# Side-chain replacements in a nanobody against a copper-binding protein

The starting design is a 125-residue nanobody (VHH) that sits against a copper-binding protein from Burkholderiales, mainly through CDR2 and CDR3. Structures and binding effects here, however plausible, are computed predictions rather than measurements.

Target, possibly one domain of the protein: MTNGVVQAVDASEGVVTLKHGEIVNMQMPAMTMPFSVADKKALGAVKTGDNVRFRVEMVKNPPTVTRIEPAR

Starting nanobody: QVQLQESGGGLVQPGGSLRLSCAASGLTEDFLAIGWFRQAPGKEREFVAMIYWHIPIADYADSVKGRFTISRDNGKNTVYLQMDSLKPEDTAVYYCAAIDPTRYRLRRPEAYDSWGQGTQVTVSS

Backbone model:
Amino acid sequence: MTNGVVQAVDASEGVVTLKHGEIVNMQMPAMTMPFSVADKKALGAVKTGDNVRFRVEMVKNPPTVTRIEPAR
Amino acid sequence: QVQLQESGGGLVQPGGSLRLSCAASGLTEDFLAIGWFRQAPGKEREFVAMIYWHIPIADYADSVKGRFTISRDNGKNTVYLQMDSLKPEDTAVYYCAAIDPTRYRLRRPEAYDSWGQGTQVTVSS
Repeated sequence: MTNGVVQAVDASEGVVTLKHGEIVNMQMPAMTMPFSVADKKALGAVKTGDNVRFRVEMVKNPPTVTRIEPAR
Repeated sequence: QVQLQESGGGLVQPGGSLRLSCAASGLTEDFLAIGWFRQAPGKEREFVAMIYWHIPIADYADSVKGRFTISRDNGKNTVYLQMDSLKPEDTAVYYCAAIDPTRYRLRRPEAYDSWGQGTQVTVSS
């Protein structure tokens, strides 16, 4: 799981833009980018400015968030 | 400001190959992606291919899959489009374009903020 800050949410398109730390399992550096979300319902629990934890797979364009939840 | 310059266009016979280059300057640390689009006479710009700058993901229009290959050389701030098995319908002005990290509809020309001036590709006998 990777930590990030929600920069934007488009619930109708199932896309979240995250400013995130390095994603080691994908060799993705710390950056801000859009992600597709596998379960659009998970976007109902997050909003711009939220700290989140998430997991990503690089199978689609944009890459897919397979799990996202508020961070504590 | 991101600035882009295409090169490598020209006249080629059907079945031939060309390699386009897109030299970029002014890239920020958060730079997201470069795409190639093309515009034939009387048509709108259409998506050809795109590549992310920092991750190994590329995307292609169905009409060019298996014939075109996009690649990048981060050390030279350059993206390449290798075009093989060219057809007369590939004739167009080819543009490279750059996008900031807040956009996500990367097949759409409206998502791209910076554009090169274009390079002509003509496939003809």

Numbering is sequential along each chain. In CDR2, Y52, H54, I55 and I57 cover a largely nonpolar target surface formed by M28, P29, M31, M33, M58 and P63, while Y52 and D59 hydrogen-bond to the target's N61. In CDR3, Y104 hydrogen-bonds to the target's D10 and R105 forms a salt bridge with its E13. L32 in CDR1 rests on the target's P34.

Each mutant is built on the best design so far and compared with it. All replacements are in the nanobody.

## Y52L and P101S

Y52 packs against the target's M33, N61 and P63 and hydrogen-bonds to N61, while P101 in CDR3 only grazes T17, T32, M33 and P34. Predicted binding is greatly reduced by the pair. No reliable complex emerges. Losing tyrosine's ring and hydroxyl is a plausible cause, though the serine may contribute.

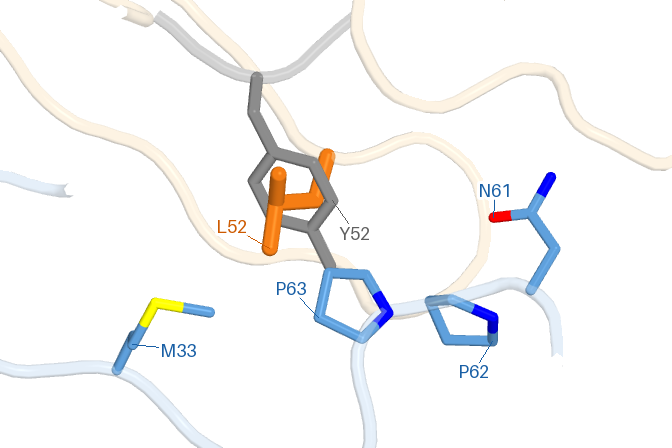
Y52L with target residues M33, N61, P62 and P63; close-ups show the old side chain in gray, the new one in orange and the target in blue. Dashes in these pictures mark polar contacts in a single prediction; the text goes by what most predictions agree on, which may be fewer bonds.

## I55Y and Y104M

I55 lies against the target's M28, M33 and M58. Y104 hydrogen-bonds to D10 and also touches E13, V15 and P34. Together the replacements are expected to hurt badly, and the nanobody's placement becomes uncertain. Methionine cannot supply the tyrosine's hydrogen bond, and a hydroxyl at 55 may sit poorly among methionines, but the effects cannot be separated.

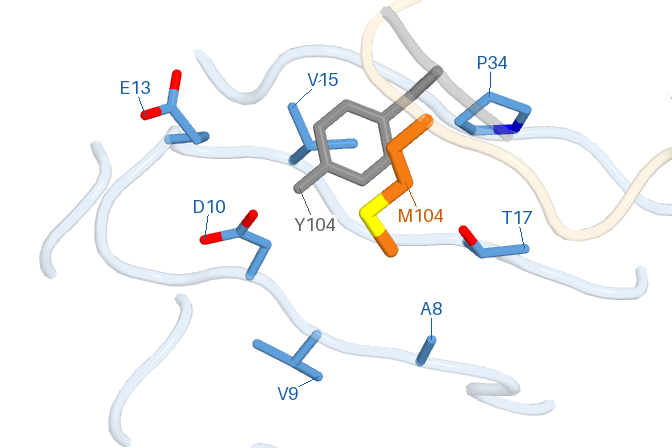
Y104M with target residues including D10, E13, V15 and P34.

## Y52R and L106G

This mutant changes Y52, with its contacts to the target's M33, N61 and P63, and CDR3's L106, which brushes N61. It is predicted to be very damaging and gives no dependable binding geometry. Arginine may bring charge to a largely nonpolar spot, while glycine may loosen CDR3.

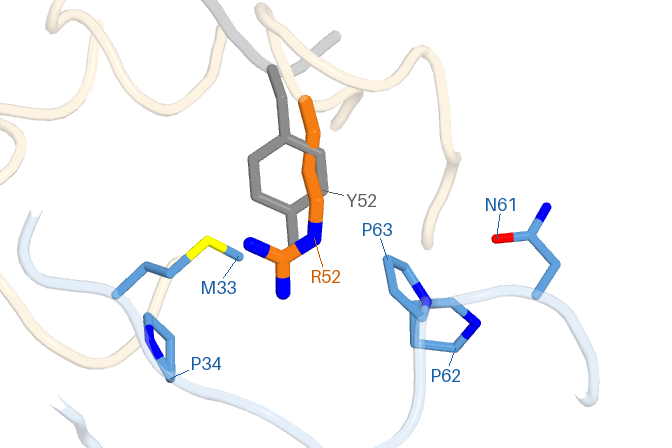
Y52R with target residues M33, P34, N61, P62 and P63.

## D30E and Y52D

D30 in CDR1 has no lasting target contact, whereas Y52 spans the target's M33, N61 and P63. The combination is predicted to diminish binding sharply. With no trustworthy arrangement to inspect, suspicion falls on the short, charged aspartate at 52, since D30E is a mild change away from the contacts.

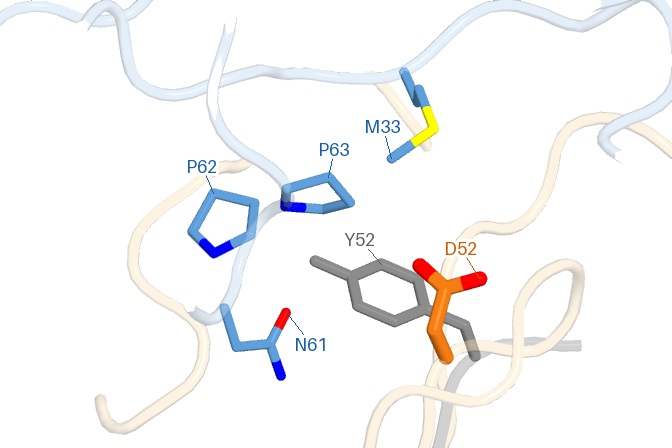
Y52D with target residues M33, N61, P62 and P63.

## P56T

P56 in CDR2 makes only glancing contact with the target's M58. Predicted binding is essentially unchanged with threonine, and the replacement is not kept. T56 has no steady partner, although neighboring I57 gains contact with N61. This position appears to contribute little directly.

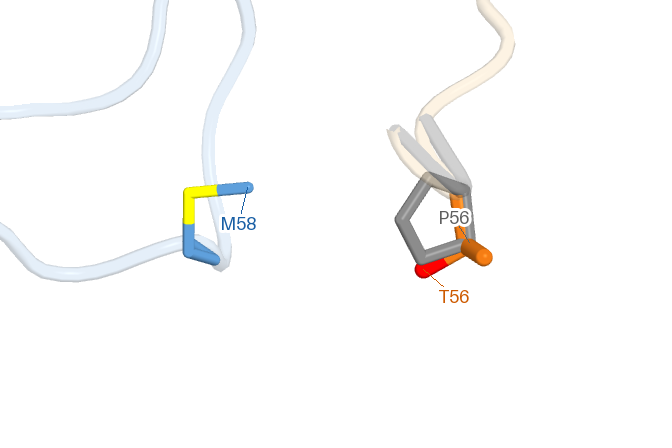
P56T with target residue M58.

## D59G

D59 in CDR2 rests against the target's N61 and hydrogen-bonds to it. Glycine here is expected to hurt. The complex is no longer modelled with confidence, and because this replacement stands alone, it suggests that the aspartate helps hold the N61 loop, though added backbone flexibility could also matter.

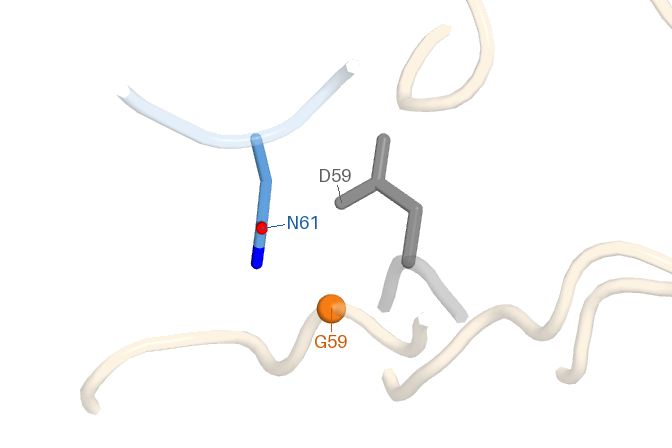
D59G with target residue N61.

## I57F and D59Y

I57 packs against the target's M58 and P63, and D59 hydrogen-bonds to N61. With aromatic rings at both positions, predicted binding is reduced. How this mutant sits is unclear. Losing the aspartate could be enough to explain the result, so it says little about F57 itself.

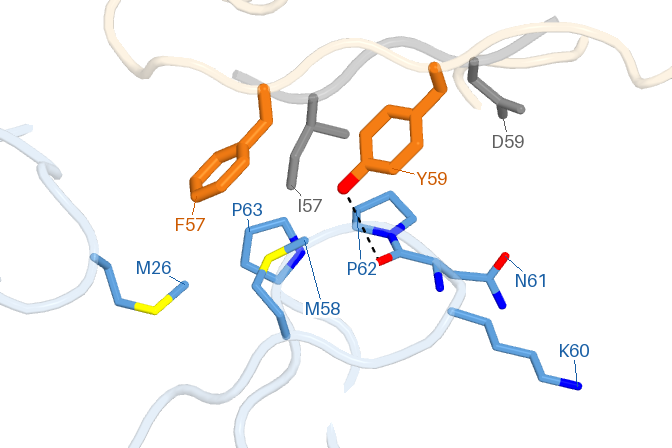
I57F and D59Y with target residues including M58, K60, N61 and P63.

## H54P and P56G

H54 in CDR2 lies on the target's P29 and M31, while P56 just reaches M58. These replacements are predicted to diminish binding severely, leaving no convincing complex. Besides removing the histidine ring, moving a proline and adding a glycine may reshape CDR2.

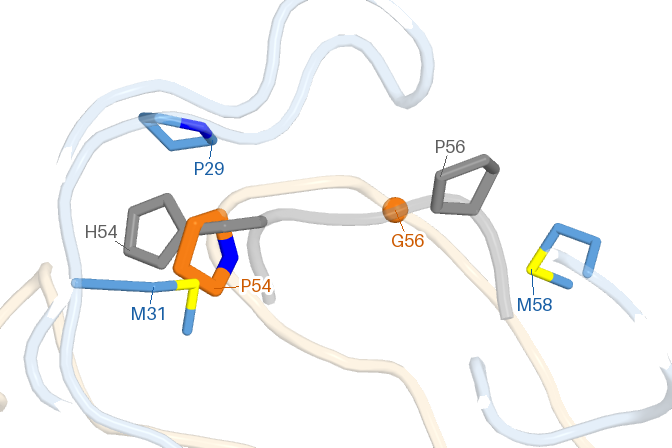
H54P and P56G with target residues P29, M31 and M58.

## I55F and L106F

I55 contacts the target's M28, M33 and M58, and L106 lightly touches N61. Two phenylalanines are predicted to boost binding, and this mutant becomes the best design so far. F55 packs against M28, M31 and M33, while F106 settles on N61 and P62. Aromatic rings pair well with methionine and proline, so either or both could account for the gain.

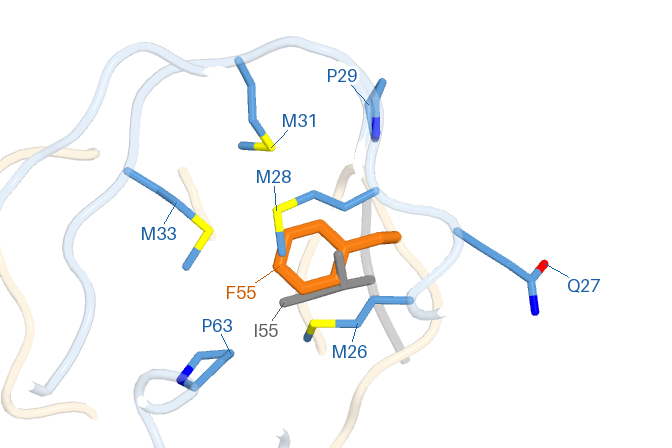
I55F with target residues including M28, P29, M31 and M33.

## Y104P

In the design carrying F55 and F106, Y104 hydrogen-bonds to the target's D10 and lies against E13, V15 and P34. Proline is predicted to be damaging. P104 retains V15 and P34, and the nanobody's L32 picks up M33, but the D10 bond and E13 contact disappear. Tyrosine's reach and hydroxyl probably both count.

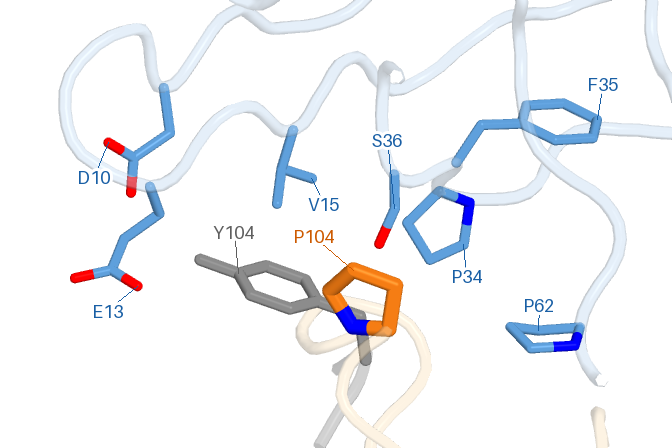
Y104P with target residues including D10, E13, V15 and P34.

## Y52V and F55R

Y52 touches the target's M33, N61 and P63, and F55 covers M28, M31 and M33. Predicted binding is much reduced when both are replaced, and the modelled placement is unreliable. Removing two rings and putting a charge among methionines likely undermines the nonpolar center of the interface.

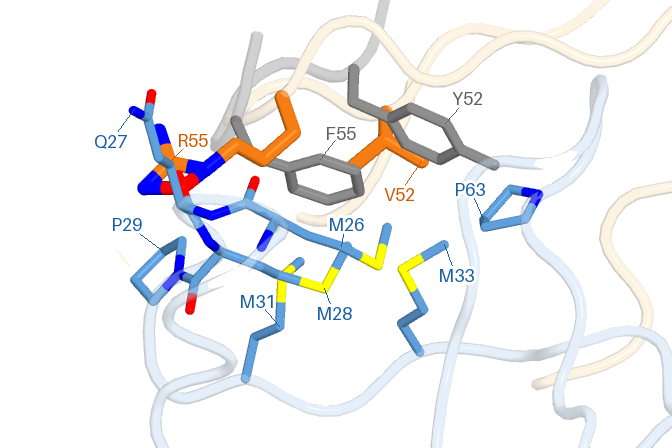
Y52V and F55R with target residues including M28, M31, M33 and P63.

## I57K

At this stage I57 packs only against the target's M58. Lysine is expected to help greatly and is carried forward. K57 hydrogen-bonds to the backbone of M58 and K60 and lies along M58, N61 and P63, while F55 gains contact with M58. Lysine seems suited to both jobs: its hydrocarbon stem preserves packing, and its amino group can reach backbone carbonyls, which isoleucine cannot hydrogen-bond to.

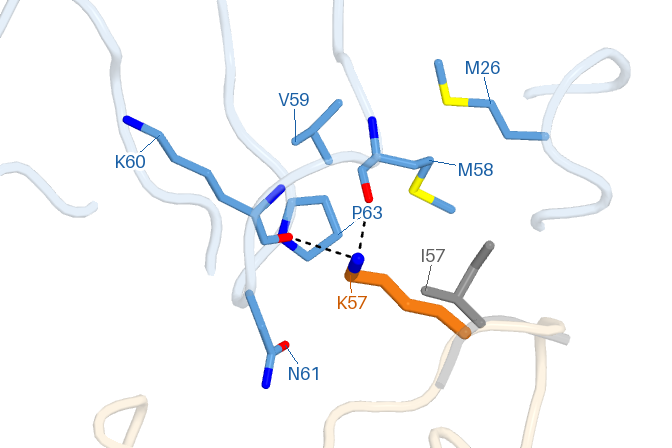
I57K with target residues including M58, K60, N61 and P63.

## M50H

M50 in CDR2 sits at the fringe of the target's N61. Histidine here is predicted to diminish binding. H50 is just as marginal a contact, but D59 loses its hydrogen bond to N61 and Y104 its packing against D10. The harm is probably indirect, with the stiffer, more polar ring disturbing its neighbors.

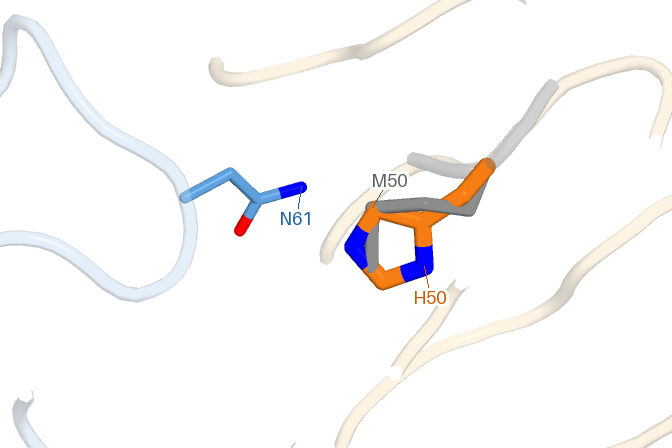
M50H with target residue N61.

## F55I

F55 now touches the target's M28, M31, M33 and M58. Restoring the original isoleucine is expected to hurt. I55 reaches only M28 and M33, and gains elsewhere (L32 with P34, K57 with the V59 backbone, F106 with N61) do not compensate. This reversal isolates position 55 and supports the phenylalanine, likely because its broad ring covers more of the methionine cluster.

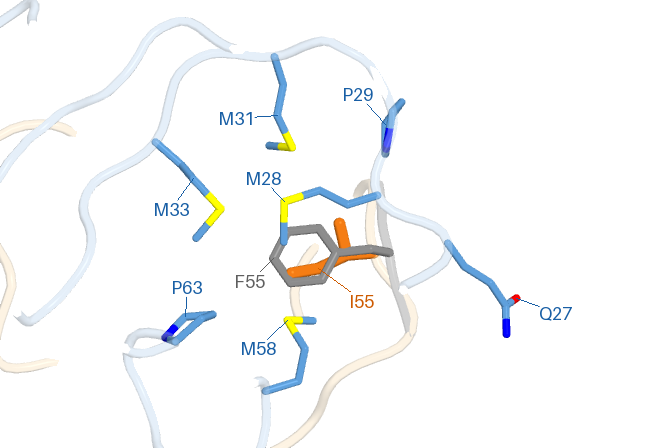
F55I with target residues including M28, M31, M33 and M58.

## P101Y

P101 has no persistent target contact in the best design so far. Tyrosine is predicted to be advantageous and is kept. Y101 packs against the target's T32, and the nanobody's L32 gains contact with P34. The larger side chain apparently reaches a strand that proline scarcely used.

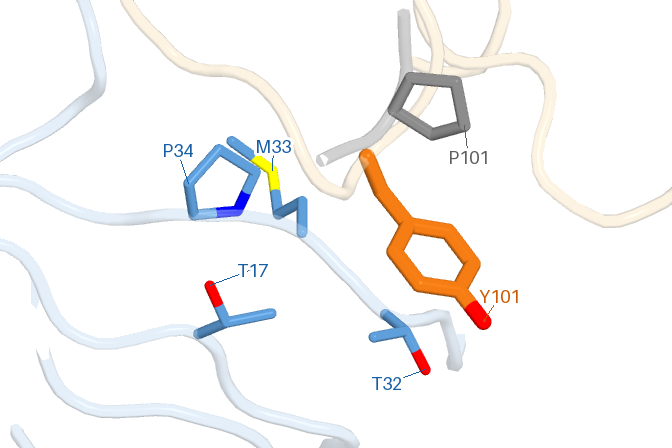
P101Y with target residues T17, T32, M33 and P34.

## Y101D

Y101 rests on the target's T32. With aspartate in its place, predicted binding is greatly reduced. D101 finds no steady partner, even though the adjacent T102 gains contacts with T17 and T32. Lost ring packing may explain part of the drop, and an unpaired negative charge near the interface may add to it.

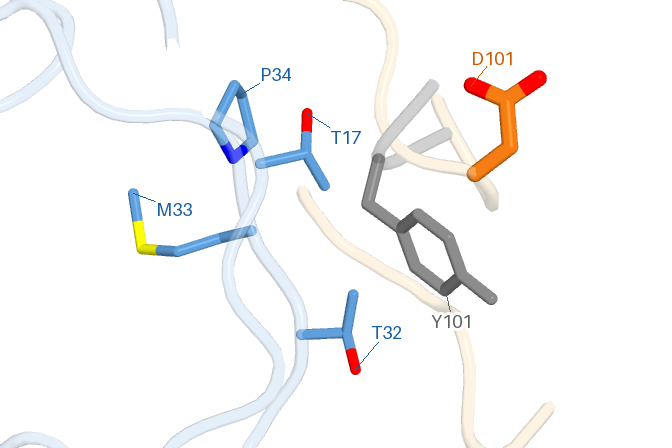
Y101D with target residues T17, T32, M33 and P34.

## The final design and what the target favors

The best design overall carries I55F, I57K, P101Y and L106F. Its interface is modelled confidently, and its predicted binding is greatly improved over the start.

Final nanobody: QVQLQESGGGLVQPGGSLRLSCAASGLTEDFLAIGWFRQAPGKEREFVAMIYWHFPKADYADSVKGRFTISRDNGKNTVYLQMDSLKPEDTAVYYCAAIDYTRYRFRRPEAYDSWGQGTQVTVSS

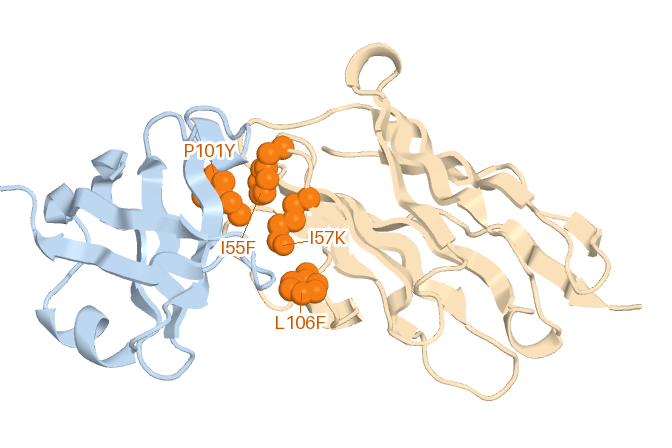
The whole final complex, with the target in pale blue, the nanobody in pale orange and side chains that differ from the start as orange spheres.

The predictions favor rings over the target's methionine-rich patch: F55 against M28, M31 and M33, H54 against P29 and M31, and Y52 bridging M33, N61 and P63. Every mutant lacking Y52 or H54 is predicted to fare much worse, although each also carries a second replacement.

At the target's loop from M58 to P63, they favor packing combined with hydrogen bonds. Position 57 is best served by lysine's long stem and donor tip, D59 pairs with N61, and F106 covers N61 and P62, though its own contribution is not isolated. Along the strands, they favor Y101 on T32 and Y104 reaching from P34 to D10, with R105 retaining its salt bridge to E13.

The predictions argue against shrinking the side chains at 55 or 104, removing D59, placing aspartate at 101 or histidine at 50, and, less certainly, putting charge at 52 or 55. Charged side chains appear most useful where a polar partner on the target is within reach.